# A minibinder and a bacterial DUF7768 protein

The target is a bacterial DUF7768 domain-containing protein, and the chain used here may be a single domain of it. The binding site lies near its C-terminus, where a helix runs beside short strands and their connecting loops.

Target sequence: METKNRDSPVVYIASPFAGDVQHNTEMARRYCRYAVDQGCIPIAPHLWLPGILSEETERDLAIDMDLRLLDLCSEIWICGETISKGMRLELKYAMSTGIPVRFVEEEELNVRD

Starting binder, 73 residues: NGDISRKEFLRRLTIMKKELKKAHGKEARRKVLHPAMRYLFDGPDDDVDEEIENASDSYLFHLSNELLSFQGQ

Predicted starting complex, target first:
């Protein structure tokens, strides 16, 4: 814990959102907490962009914003057992642009309900 | 709807890593990497990946190393 936050890796948290939104949002928060526990700074736009942008008319804009934020991250974490279509876009972008990819399983959270 | 399980993605990655290891030298790896990216991501959208098509050799070498370094745990 001697590393200052300015030196901490900023990591993009990719996890499902659509479907069971309440559950998926809670899981995204848990993955972000895990990133903090690992000494990283999490970015999870699906925790806040859906409250700002229209899913019906601004989907392409949201994707562009997500990818722009991913460009600012040191790596992307692909979280959970399912790689949704949105997560595949982020993963493809990361691999195409040289952003390191890590897989994080739900079991790694080691959390109680 | 286009979702893929993490298990299936990792299975595809294992196959592509074997293909990359068979490809000796940067030119051989460059030829394998393009179809590897398509196979891994399995878009029914037949998009040509312009970043891969136009990438420098050093960038493609970096991408092949990223694929080879992936760890499924």
């Amino acid at each position: 814990m001697e590393t200052k936050n300015r030196d901490s890796p900023v990591v993009y948290i990719a996890s499902p959102f659509a479907g069971d939104v309440q559950h998926n949002t809670e899981m995204a928060r848990r993955y972000c907490r895990y990133a903090v526990d690992q000494g990283c700074i999490p970015i999870a736009p699906h925790l806040w962009l859906p409250g700002i942008l229209s899913e019906e008319t601004e989907r392409d804009l949201a994707i562009d914003m997500d990818l722009r934020l991913l460009d600012l991250c040191s790596e992307i974490w692909i979280c959970g057992e399912t790689i949704s279509k949105g997560m595949r876009l982020e993963l493809k972008y990361a691999m195409s642009t040289g952003i390191p990819v890590r897989f994080v399983e739900e079991e790694e959270l080691n959390v109680r309900d | 709807n286009g979702d893929i399980s993490r298990k299936e993605f990792l299975r595809r990655l294992t196959i592509m890593k074997k293909e990359l290891k068979k490809a000796h030298g940067k030119e051989a790896r460059r030829k394998v990497l393009h179809p590897a990216m398509r196979y891994l991501f399995d878009g029914p959208d037949d998009d040509v990946d312009e970043e891969i098509e136009n990438a420098s050799d050093s960038y493609l070498f970096h991408l092949s190393n990223e694929l080879l370094s992936f760890q499924g745990q």

Every effect described here comes from comparing computer-predicted interfaces, so neither the structures nor the outcomes are measured. Each mutant is built from the best design so far, the incumbent, and judged against it.

At the start, the binder's N-terminal loop and helix 1 lie along the target loop around Glu81 and Ile83 and reach target Phe103. Binder helices 2 and 4 face the target helix that carries Leu91, Lys92 and Met95.

## The hydrophobic centre and its borders

Q: What happens with F9W in helix 1 and F41D in helix 2?

A: The mutant ranks far worse and has no reliable placement on the target. In the incumbent, binder Phe9 rests against target Ile83, Leu91 and Phe103, while Phe41 covers target Leu91, Lys92 and Met95. A larger ring may crowd this greasy patch and a carboxylate may be costly to bury, but the two effects cannot be separated.

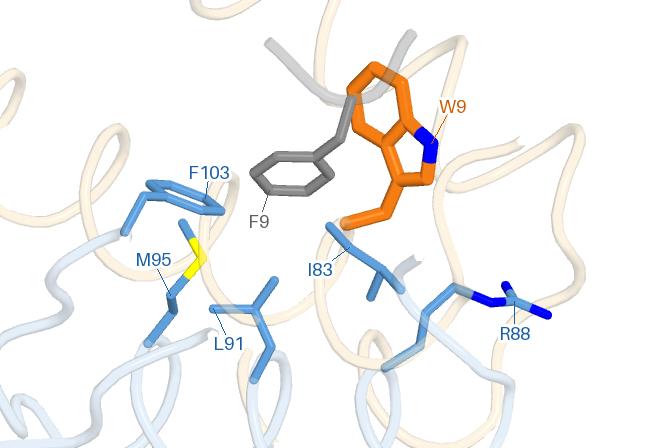
F9W is laid onto the earlier pose, with the old side chain gray, the new one orange and target residues including Ile83, Leu91 and Phe103 blue. Each close-up shows one of several predicted models, with close polar atoms joined by dashes; the description keeps to bonds found in a majority of the models.

Q: How does Y59A, in helix 4, fare?

A: It is predicted to be neutral, so the incumbent stays. Alanine gives up the tyrosine's contact with target Ser96, as does binder Leu63. New contacts, including a salt bridge from binder Asp42 to target Arg88, may compensate.

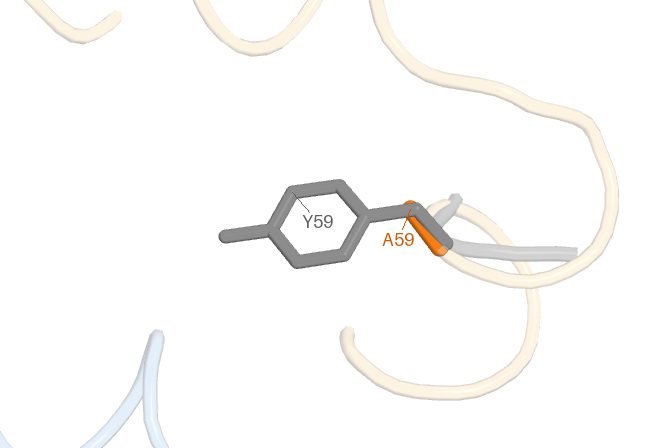
Y59A is shown with the old binder laid onto the new pose.

Q: What does R6Q do to helix 1?

A: The ranking hardly moves, and the change is set aside. The arginine's salt bridge to target Glu105 disappears, but glutamine hydrogen-bonds to the backbone of target Gly80 and touches Ile83, apparently an even trade.

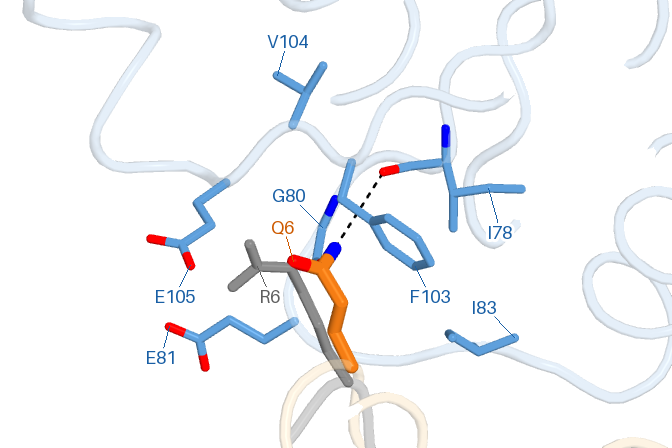
R6Q appears with target Gly80, Glu81, Ile83 and Glu105.

Q: And F41E together with Y59S?

A: The predicted loss is large, and no dependable complex emerges. Since losing the Tyr59 ring is tolerated with alanine, suspicion falls on the charge replacing binder Phe41 beside target Leu91 and Met95, although neither change is tested alone.

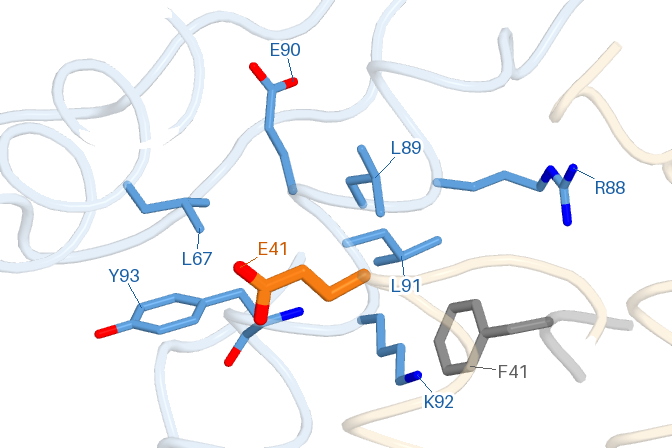
F41E is laid onto the earlier pose, with target Arg88, Leu91 and Lys92.

Q: What about D3H in the N-terminal loop with L40V in helix 2?

A: This pair is predicted to be very damaging, leaving the binder's position uncertain. Binder Asp3 ordinarily meets target Thr82 and Ser84 and hydrogen-bonds to the Lys85 backbone, a role that suits aspartate at the start of a helix. Binder Leu40 has no lasting target contact but might support the fold. Either change could be responsible.

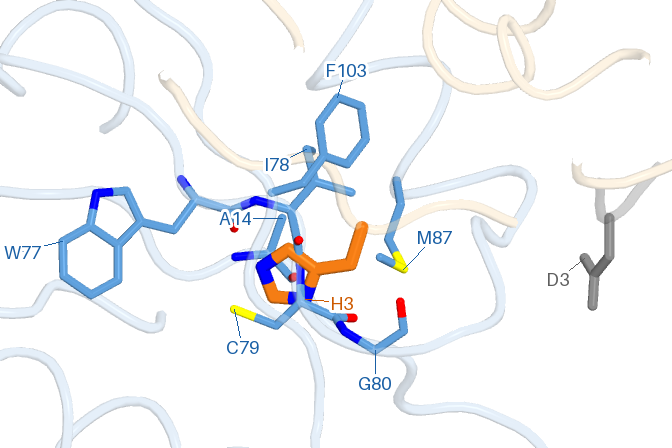
D3H is laid onto the earlier pose, with target Ile78, Cys79 and Gly80.

Q: How does helix 2 respond to M37R?

A: The mutant ranks worse. Both side chains only graze target Lys92 and Ser96, and binder Leu63 loses touch with Ser96. A positive charge near that lysine may be unwelcome, though the contacts explain little.

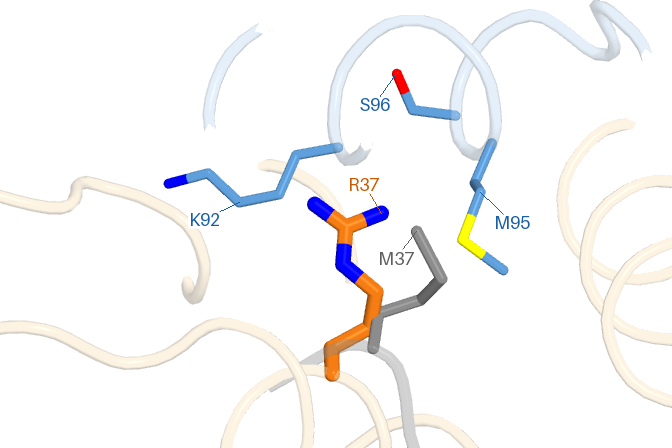
M37R is shown beside target Lys92, Met95 and Ser96.

Q: What follows from L63K in helix 4 plus F70M in the loop beyond it?

A: The result is a predicted loss, with no trustworthy binding geometry. In the incumbent both residues touch target Met95, and Phe70 also reaches target Val101 and Phe103. Adding a charge or removing a ring could each spoil this nonpolar cover.

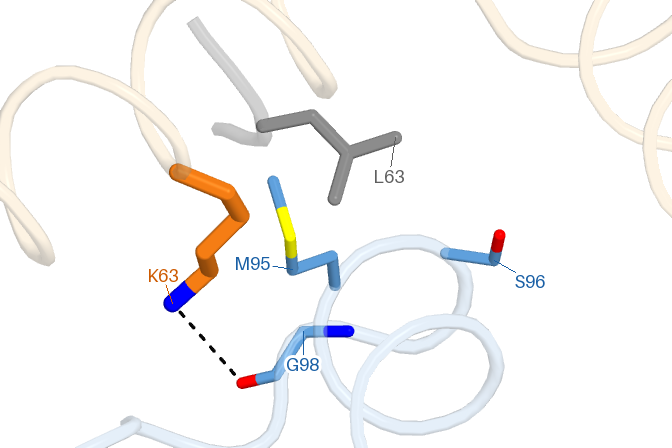
L63K is shown with target Met95, Ser96 and Gly98.

## Along the target helix

Q: Suppose F9I is paired with G43Y, in the loop after helix 2?

A: The pair is predicted to be tolerated but is not kept. Binder Ile9 retains target Ile83 and Phe103 while losing Leu91, and Tyr43 leans on target Lys92 with a hydrogen bond. Binder Leu13 also gains target Met95 and Phe103, so gains and losses may cancel.

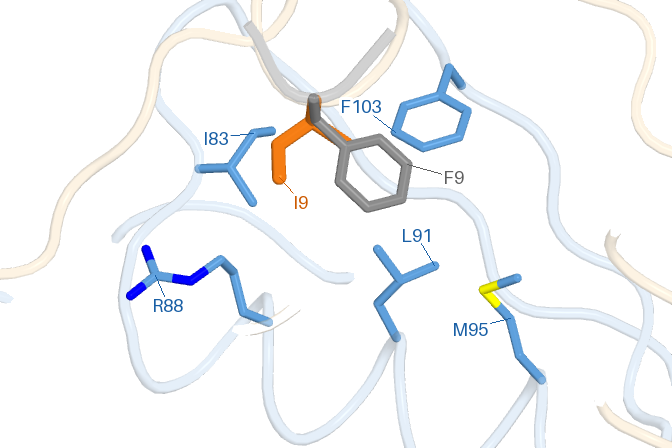
F9I appears with target Ile83, Leu91 and Phe103.

Q: What does D42Y do in that same loop?

A: It brings a predicted gain and becomes the incumbent. Aspartate merely brushes target Arg88, whereas tyrosine lies against target Lys92 and hydrogen-bonds to it. Tyrosine plausibly suits lysine, offering a ring for its carbon chain and a hydroxyl for its amine. Binder His62 also gains target Ser96 and Thr97 while some other contacts lapse, so the benefit may not be wholly local.

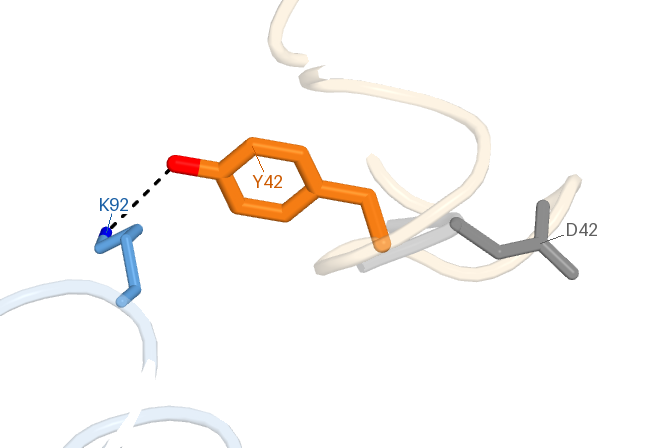
D42Y is shown beside target Lys92.

Q: How does H62L, in helix 4, compare?

A: It is predicted to be deleterious. Histidine spans target Ser96, Thr97 and Gly98, but leucine reaches only Ser96, and binder Tyr42 loses its hydrogen bond to target Lys92. This polar end of the target helix seems to prefer the flat, polar ring.

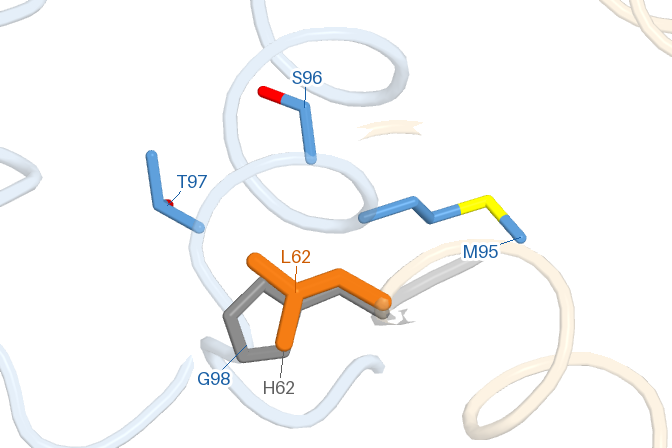
H62L appears with target Ser96, Thr97 and Gly98.

Q: And S58T, one turn earlier?

A: The mutant ranks about level, and the incumbent stands. Serine and threonine both just skim target Ser96, so the added methyl group appears to find nothing useful.

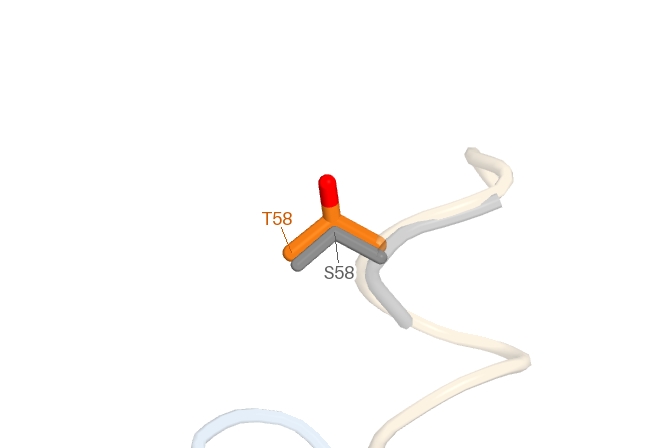
S58T is shown with no target residue near enough to draw.

## The target loop, strands and neighbouring surface

Q: What happens when R6Q and F9M are combined in helix 1?

A: The mutant ranks far better, and both changes join D42Y in the incumbent. Binder Gln6 exchanges salt bridges with target Glu81 and Glu105 for hydrogen bonds to the backbone of target Ile78, Gly80 and Val104. Binder Met9 keeps target Ile83, Leu91 and Phe103 and adds Arg88, perhaps because a flexible chain fits more closely than a ring. The earlier neutral R6Q hints that methionine matters, but the background differs and F9M is never isolated.

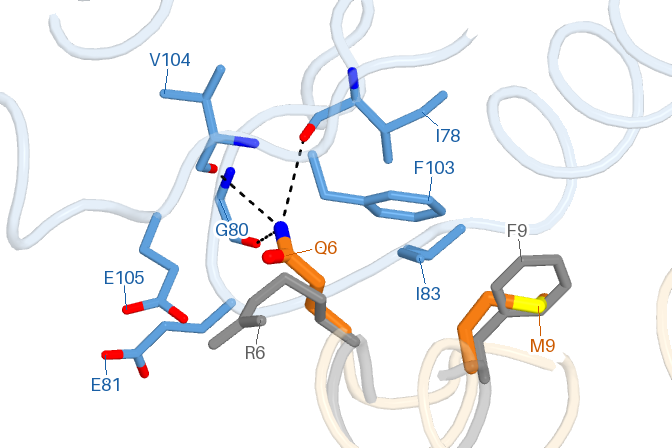
R6Q and F9M are shown with target Ile78, Gly80, Ile83, Phe103 and Val104.

Q: What is the effect of G2L, near the N-terminus?

A: It is predicted to be neutral and is left out. The glycine's backbone hydrogen bond to target Arg88 gives way to a glancing contact. Binder Arg12 no longer sits close to that arginine, and reduced repulsion may offset the loss.

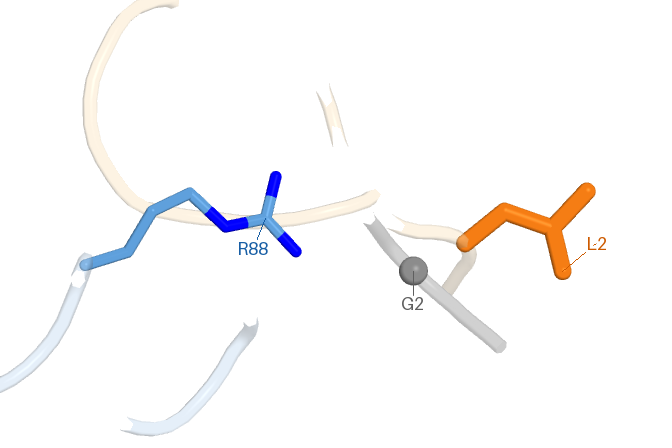
G2L is shown beside target Arg88.

Q: How does Q6F fare?

A: A large loss is predicted. Phenylalanine touches much of the site, including target Ile78, Gly80 and Phe103, and the main-chain bond to target Glu81 survives. The side-chain hydrogen bonds vanish, however, and a rigid, bulky ring may crowd the polar backbone groups it covers.

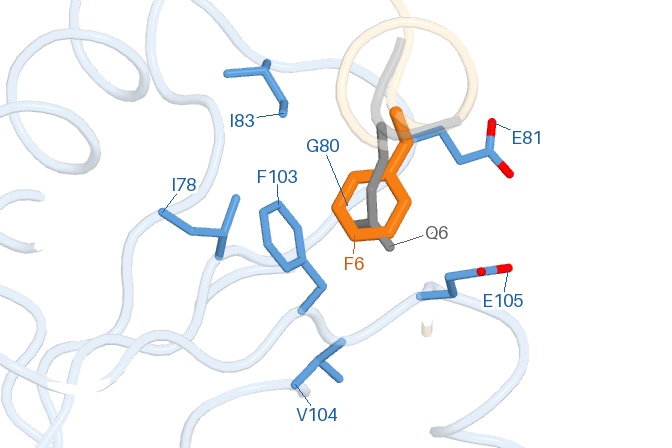
Q6F appears with target Ile78, Gly80, Glu81 and Phe103.

Q: What about L13E in helix 1 with F41I in helix 2?

A: The pair ranks far worse and cannot be placed with confidence. Binder Leu13 normally touches target Met95 and Phe103, where a carboxylate seems ill suited. Isoleucine keeps position 41 hydrophobic but may lack the ring's reach. Neither change can be singled out.

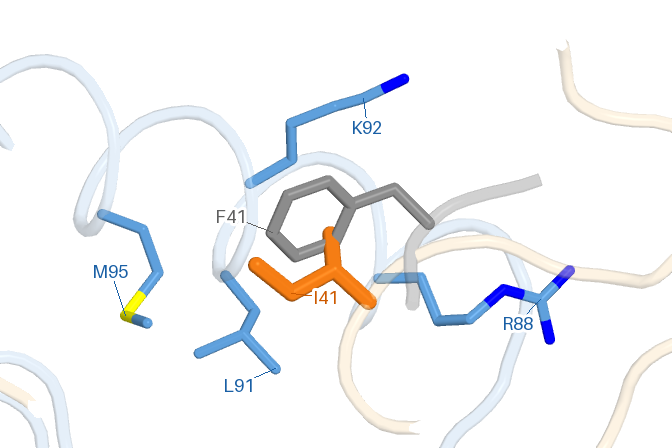
F41I is shown with target Arg88, Leu91, Lys92 and Met95.

Q: What does Y59A do on the present incumbent?

A: Here it is predicted to be advantageous, and it is carried forward. Tyrosine rests on target Ser96 while alanine scarcely reaches it, so the contacts do not explain the gain. The same change can evidently rank differently once other residues have changed.

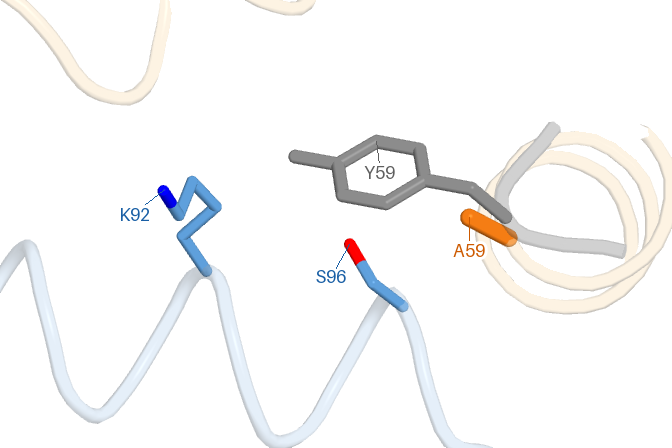
Y59A appears with target Lys92 and Ser96.

Q: And Q6L, back in helix 1?

A: Leucine is predicted to be tolerated, though glutamine stays. Hydrogen bonds to target Gly80 and Val104 are lost, while the main-chain bond to Glu81 and contact with Phe103 persist. Those side-chain bonds therefore look dispensable, suggesting that phenylalanine's difficulty lies more in its shape.

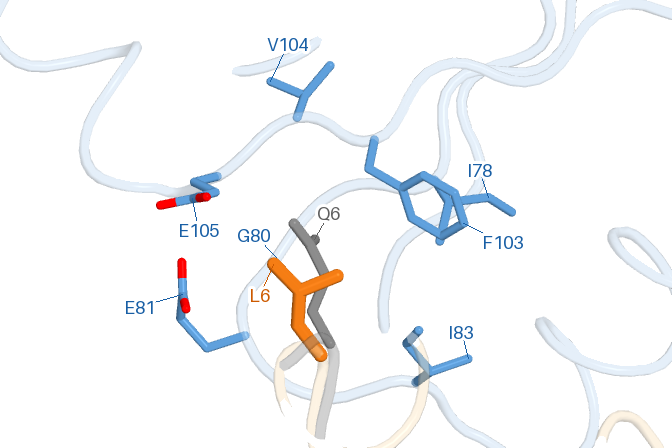
Q6L is shown with target Gly80, Glu81, Phe103 and Val104.

Q: What comes of reversing a charge in helix 2 with E27K?

A: The ranking is essentially unchanged, and the incumbent remains. Neither side chain makes sustained contact with the target, which probably explains the indifference.

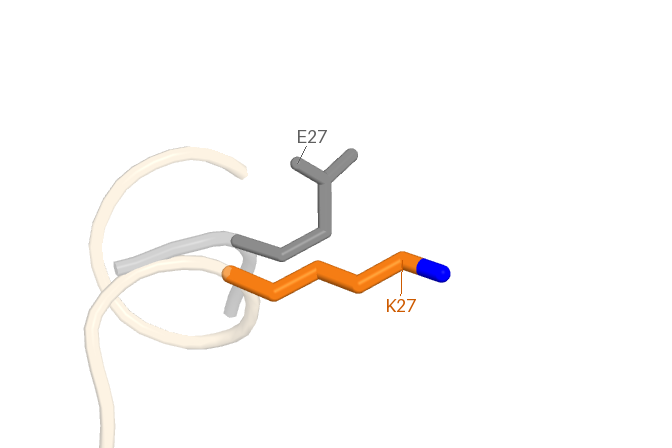
E27K is shown with no target residue near enough to draw.

## The whole interface

The best design carries R6Q, F9M, D42Y and Y59A. It ranks far better than the start, and its interface is predicted with confidence.

Final sequence: NGDISQKEMLRRLTIMKKELKKAHGKEARRKVLHPAMRYLFYGPDDDVDEEIENASDSALFHLSNELLSFQGQ

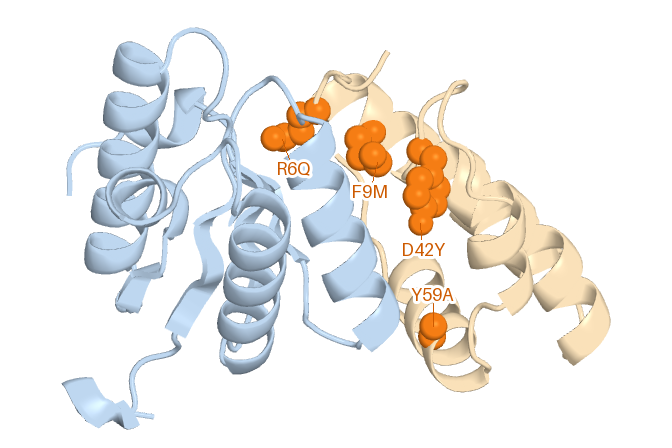
The final complex shows the target in pale blue, the binder in pale orange and the side chains that differ from the start as orange spheres.

The predictions favor a nonpolar cover over target Ile83, Leu91, Met95 and Phe103, supplied by binder Met9, Leu10, Leu13, Phe41, Leu63, Leu67 and Phe70. Beside it, binder residues 4 and 6 pair their backbones with target Ile83 and Glu81. Position 6 suits a nonaromatic side chain such as glutamine or leucine. At the rim, the preferred residues are Tyr42 against target Lys92, His62 at the end of the target helix and, in this background, a small alanine at 59.

The predictions argue against phenylalanine at binder position 6, arginine at 37 and leucine at 62. They also discourage charges at 13, 41 and 63, although that evidence comes entirely from paired changes.